# Substitutions in a minibinder against RimM

The target is ribosome maturation factor RimM from Myxococcota.

Target sequence: MAPPAEGELVPVGVVSKPHGVKGEVRLHPFNADSPLWGKKQKKRLAEAFLAAPGEGPRPCVVTSARKGPKYVILTLEGVVGREAADALRGHELHIPREALPPLAEDEFYLLDLEGLALERDGERVGEVARVLEYPASVCLEVRFPDGVREIPILEPWVQGIDVEAGVIELGPWDDLPVRD

Starting binder sequence: GTEIYEFDDDHAVRIDYEPDYENRILTAIVTIIKGGPLDEDLLIDLADYLRVIYAAVFMFHRISKNRQ

A model of the two together, with the target as the first chain:
Amino acid sequence: MAPPAEGELVPVGVVSKPHGVKGEVRLHPFNADSPLWGKKQKKRLAEAFLAAPGEGPRPCVVTSARKGPKYVILTLEGVVGREAADALRGHELHIPREALPPLAEDEFYLLDLEGLALERDGERVGEVARVLEYPASVCLEVRFPDGVREIPILEPWVQGIDVEAGVIELGPWDDLPVRD
Amino acid sequence: GTEIYEFDDDHAVRIDYEPDYENRILTAIVTIIKGGPLDEDLLIDLADYLRVIYAAVFMFHRISKNRQ
Repeated sequence: MAPPAEGELVPVGVVSKPHGVKGEVRLHPFNADSPLWGKKQKKRLAEAFLAAPGEGPRPCVVTSARKGPKYVILTLEGVVGREAADALRGHELHIPREALPPLAEDEFYLLDLEGLALERDGERVGEVARVLEYPASVCLEVRFPDGVREIPILEPWVQGIDVEAGVIELGPWDDLPVRD
Repeated sequence: GTEIYEFDDDHAVRIDYEPDYENRILTAIVTIIKGGPLDEDLLIDLADYLRVIYAAVFMFHRISKNRQ
């Protein structure tokens, strides 16, 4: 499956149970160490969506989010009382991919790399099938017209990654062996 | 990887898991370490937490371009 395009939604957590009796819910964050759940990050949740199990996301309004030691406590507009909160068990919270806090310059989420197009001199030459992690290195498994190659995620082979554009800038690659 | 998941003061499990990055499969062995057999509510709670582990491993795992 291709990485999320600009504007596409990504799941960031799952509702586990009510918190208290006033309609708050507990959310298990999928990316717990992210600053997304910090005190001054409310704008990143301004466009939010809930997805019931097996269903597509539907808009919701997050009015507050506060991080506890084991979960995030959410307040959602229109969710009042423990029964309404309990009905949300198992729902996923989704936000636009662009709303995630940025990573360091040369750091990427795994979700963003699979399915990216590889380009050389402005010409599309392949597509990332998956990311392969070895003890001492990380490679992209790339489908080319003539076969599959493992491309180290290092210069000179990978010269740039533009997740927003969906493109990896590839250096010289034909010296690498085709894998059976 | 290993995690301890506490449902409440009286129920907890250890989750020993191993990702298969090639096939996007997470294999987990769940061991009850506190309390008795898991009822339906606890099983649902556990299933939701296994989704958390899956997302952490397969979606939000960080890759660095310049790591040697």

All structures here are computed, and every verdict rests on a prediction of the interface, not on measured affinity.

## Helix 1 and strand 4

The first mutant combines A55S and I63Y, and it ranks far worse than the starting binder, our initial reference. Binder Ala55, in helix 1, lies against target Phe30, while Ile63, in strand 4, meets target Leu113, Val131, Glu133 and Val138. The mutant cannot be placed reliably. Added polarity or bulk may disturb these largely nonpolar contacts.

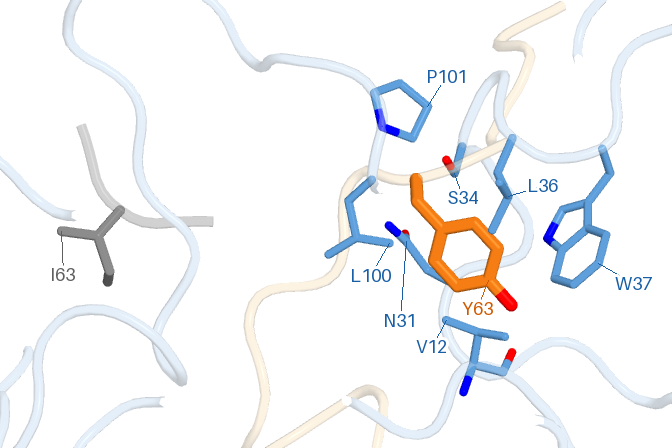
I63Y laid onto the reference pose near target Val12, Asn31 and Leu100, with the old side chain gray, the new one orange and target residues blue. Here and below, any dashes link polar atoms that lie close in one sampled model; the text goes by what most predictions agree on, which may be fewer bonds.

With D45E and F60Y, both in helix 1, predicted affinity increases greatly. Binder Glu45 preserves the salt bridge to target Lys17. Tyr60 keeps the old ring's contacts with target Phe30, Asn31, Tyr109 and Leu111, gives up Leu100, and gains a hydrogen bond to the Pro11 backbone. That bond plausibly contributes, though neither substitution is tested alone. This mutant becomes the reference.

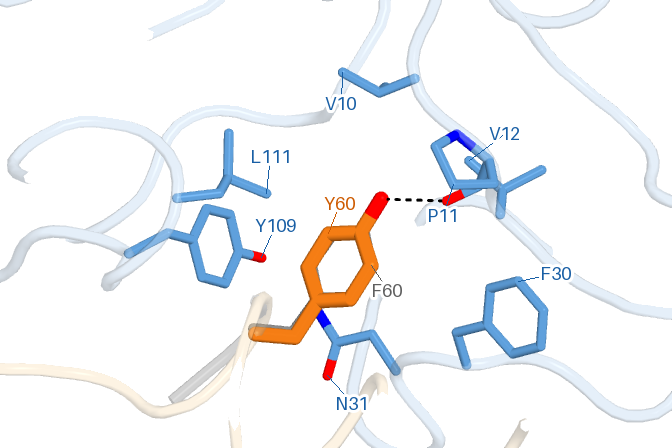
F60Y among target Pro11, Phe30, Asn31, Tyr109 and Leu111.

Adding H11N, H61R and I63V gives a mutant that ranks better, and all three are carried forward. Binder position 11, in strand 2, has no lasting target contact either way. In the loop before strand 4, Arg61 turns a hydrogen bond to target Glu133 into a salt bridge. The smaller Val63 keeps the backbone bond to target Phe108 and touches Val138 instead of Leu113, Val131 and Glu133. Charge pairing or a closer fit could explain the gain.

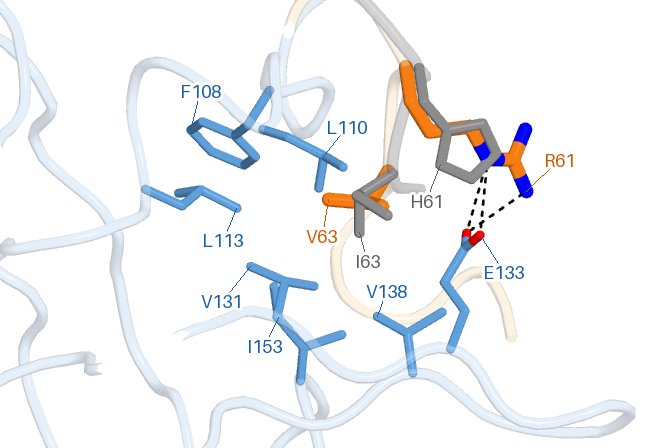
I63V and H61R beside target Phe108, Leu110, Glu133 and Val138.

D48L alone is predicted to be helpful and joins the reference. In helix 1, binder Asp48 lies against target Val14, whereas Leu48 rests on Ser16 and Gly90. Leucine probably covers this uncharged surface at a lower cost in shed water, enough to offset the lost hydrogen bond from binder Arg51 to the target Gly90 backbone.

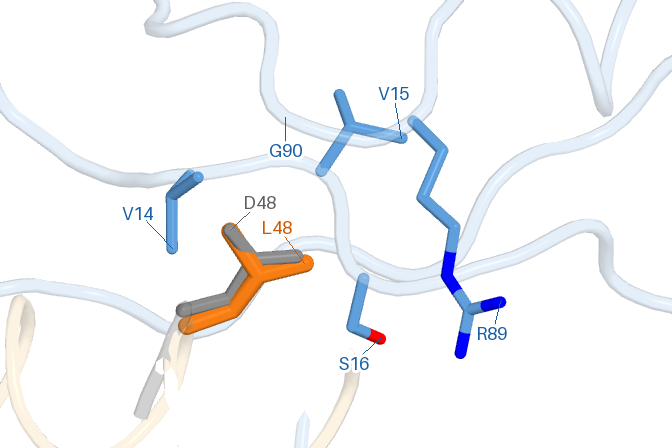
D48L near target Val14, Ser16 and Gly90.

## The loops and the helix face

Y21L, E22R and D41E together score far below the reference. Binder loop residue Tyr21 touches target Leu110 and Glu133, and Glu22 hydrogen-bonds to target Arg130 through a backbone group. Asp41, in helix 1, forms a salt bridge with target Arg89. Reversing the charge at 22 might relieve repulsion from target Glu141, but no trustworthy complex emerges, so the cause stays unclear.

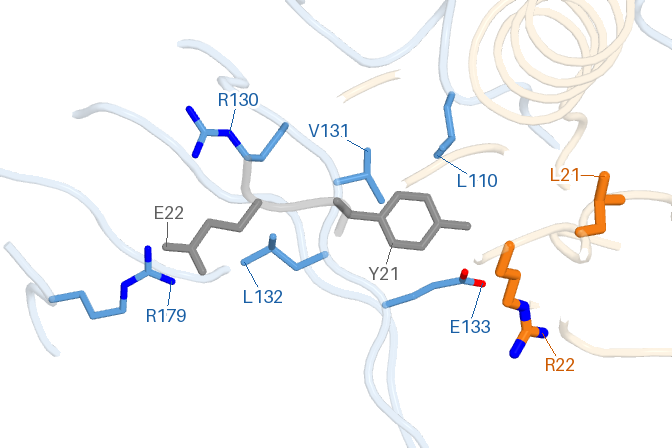
Y21L and E22R laid onto the reference pose near target Leu110, Arg130 and Glu133.

Predicted affinity decreases sharply with E22A, R61K and V63I. Binder Ala22 loses its hold on target Arg130, although Lys61 still pairs with target Glu133 and Ile63 regains target Leu113 and Val131. The binder shifts, separating its Tyr5 from target His28 and its Glu6 from target Lys70. Even conservative substitutions can accompany distant losses.

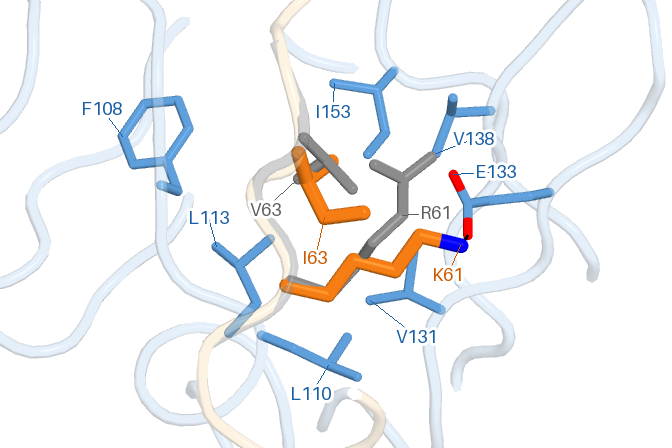
V63I and R61K beside target Leu113, Val131, Glu133 and Val138.

The helix 1 substitutions L48M, V52P and V57S are predicted to be very harmful as a set. In the reference, binder Leu48 covers target Ser16 and Gly90, Val52 meets target Phe30, and Val57 only grazes target Leu110. The mutant's placement is uncertain. Proline is a natural suspect, since it lacks the amide hydrogen that helical bonding requires.

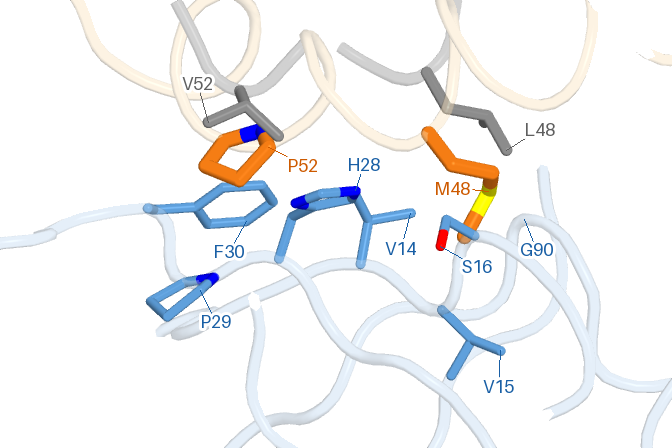
L48M and V52P laid onto the reference pose near target Ser16, Phe30 and Gly90.

The mutant carrying R24K and Y49V ranks worse. In binder strand 3, Lys24 maintains the salt bridge to target Glu114. In helix 1, Val49 no longer reaches target His28 as tyrosine does, and binder Tyr5 also loses its hydrogen bond to that histidine. Weaker contact around His28 is the likelier explanation.

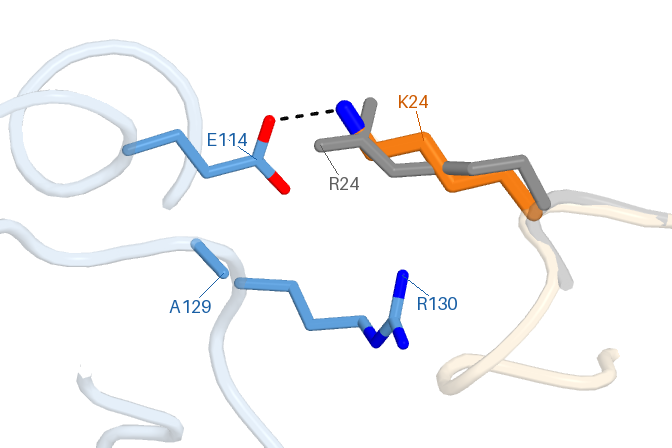
R24K near target Glu114, Ala129 and Arg130.

## The end of helix 1 and its neighbours

E22A, Y60N and K65F bring a large decrease in predicted affinity. Binder Ala22 only brushes target Arg130. Asn60 hydrogen-bonds to the target Phe30 backbone but loses Pro11, Tyr109 and Leu111. In the binder's tail, Phe65 spreads across the target surface around Ile153 and Val158, at the price of the Glu155 salt bridge. This wider contact apparently cannot repay the losses.

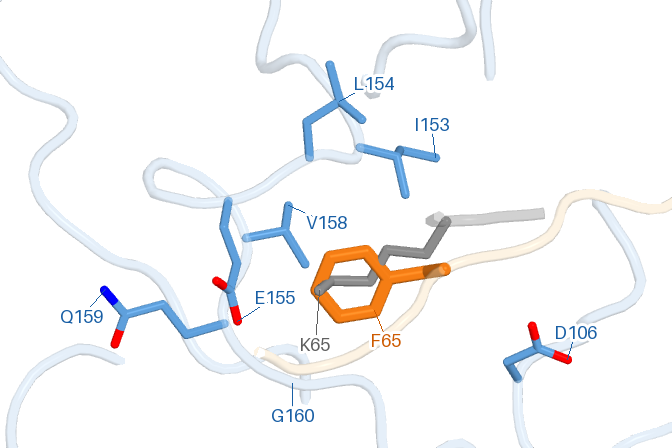
K65F beside target Ile153, Leu154, Glu155 and Val158.

Pairing E45D with A56P in helix 1 puts the mutant far below the reference in score. Binder Glu45 leans on target Lys17 and pairs with its charge, while Ala56 makes only slight contact with target Phe30. No dependable pose results. Because Asp45 forms that salt bridge in the starting binder, helix disruption by proline seems the more probable cause.

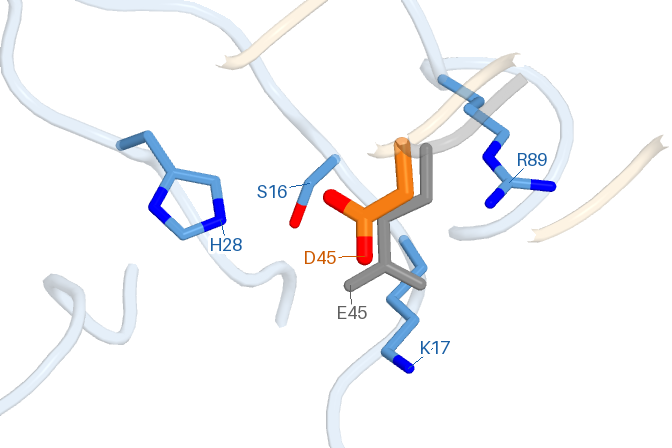
E45D laid onto the reference pose near target Ser16, Lys17 and His28.

R24Q with F58Y is predicted to be harmless, ranking about level with the reference, which is retained. Binder Gln24 replaces the salt bridge to target Glu114 with a hydrogen bond. Position 58, in helix 1, only skims target Leu110 and Leu111 with either ring. A neutral polar partner therefore seems sufficient for Glu114.

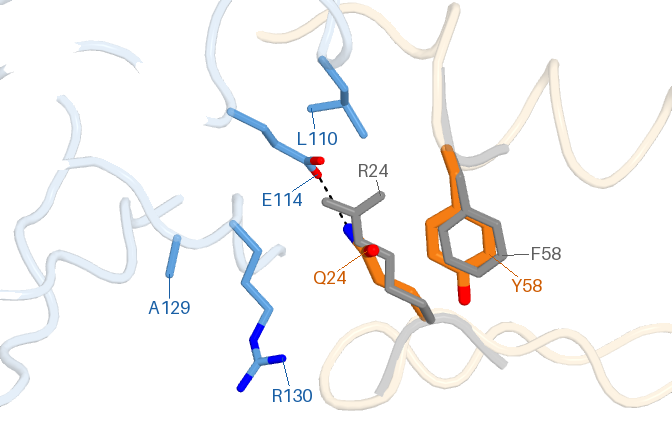
R24Q and F58Y near target Leu110, Glu114 and Arg130.

Y60F plus V63H ranks far worse. Binder Phe60 retains the ring contacts but has no hydroxyl to offer the target Pro11 backbone. His63 touches more of the target, including Leu110 and Ile153, yet puts a larger, polar group among nonpolar residues. Binder Met59 also loses its backbone bond to target Leu110. Either substitution could be responsible.

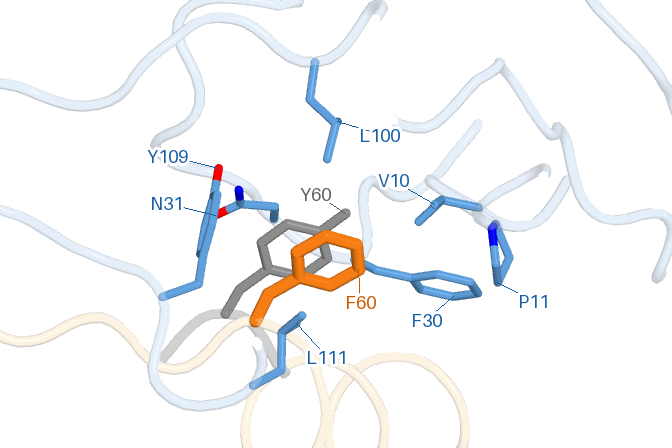
Y60F among target Pro11, Phe30, Tyr109 and Leu111.

For E6N, Y60H and Q68H, predicted affinity decreases steeply. Binder Asn6, in strand 1, forfeits the salt bridge to target Lys70, and terminal His68 lets go of target Val138, Ile153 and Leu154. His60 still hydrogen-bonds to target Pro11 but no longer touches Tyr109 or Leu111. Tyrosine may suit this site because it supplies both the bond and the reach.

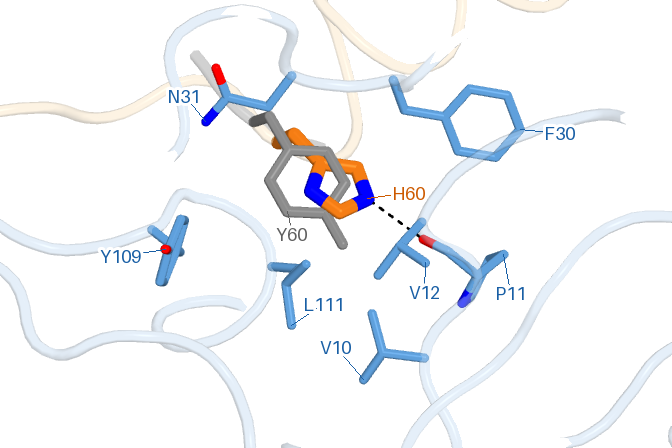
Y60H near target Pro11, Val12, Tyr109 and Leu111.

## Charged contacts along the helix and strand

The combination of D41A, R51L and V63F is predicted to be strongly harmful. In helix 1, it removes the charges that pair binder Asp41 with target Arg89 and binder Arg51 with target Glu92. It also puts a bulky ring where Val63 meets target Val138. Without a credible pose for the mutant, lost charge and crowding cannot be told apart.

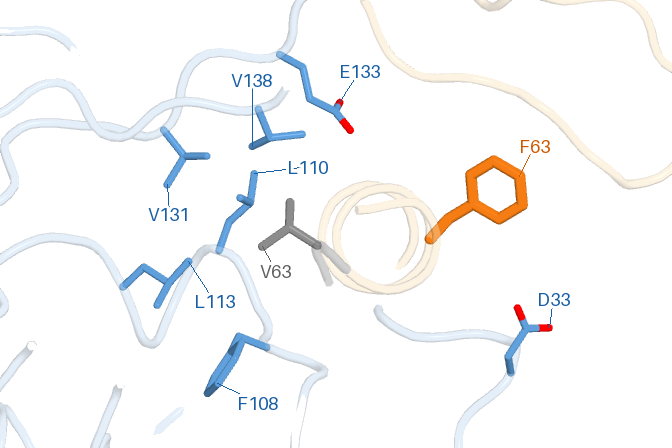
V63F laid onto the reference pose near target Phe108, Leu113 and Val138.

R51E with R62N scores far below the reference. Binder Glu51 loses contact with target Phe30 and faces Glu92 with a like charge. In strand 4, Asn62 still touches target Leu103 but loses Tyr109 and the salt bridge to Glu107. Arginine probably suits both sites because its long chain lies against a ring while its tip pairs with a glutamate.

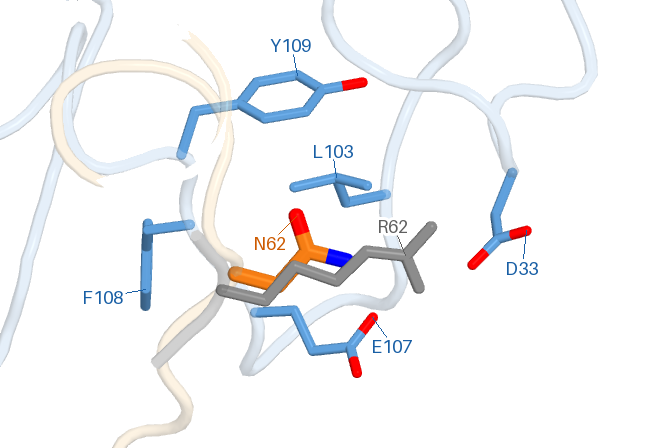
R62N beside target Leu103, Glu107 and Tyr109.

## The resulting interface

The best design carries H11N, D45E, D48L, F60Y, H61R and I63V. It ranks far better than the starting binder, and its interface is predicted with confidence.

Final binder sequence: GTEIYEFDDDNAVRIDYEPDYENRILTAIVTIIKGGPLDEDLLIELALYLRVIYAAVFMYRRVSKNRQ

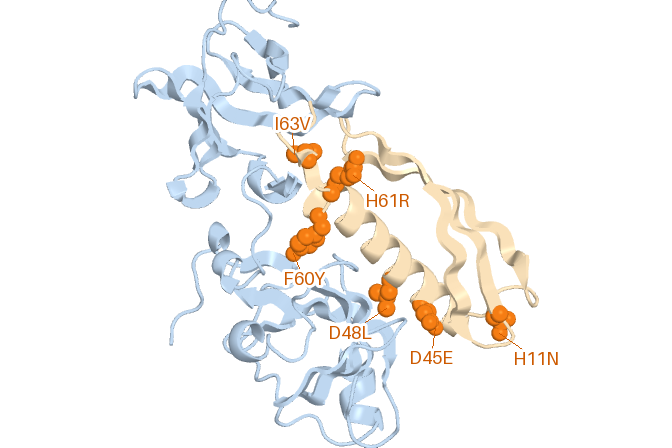
The whole final complex, with the target pale blue, the binder pale orange and side chains that differ from the start as orange spheres.

The predictions favor an unbroken helix 1 across target Phe30, followed by binder residues 59 to 65 forming backbone hydrogen bonds along target Asp106 to Leu111. Within this frame, they favor tyrosine at binder position 60, a compact nonpolar residue at 63, leucine at 48 and aromatic residues at 5 and 49 beside target His28. Only the preference at 48 comes from an isolated substitution.

Around that core, the favored design matches charges. Binder arginines 51, 61 and 62 meet target Glu92, Glu133 and Glu107, while acidic binder residues 6, 41 and 45 meet target Lys70, Arg89 and Lys17. Binder positions 24 and 58 appear more tolerant. The predictions argue against proline within the helix, rings at 63, smaller side chains at 60 and a negative charge facing target Glu92.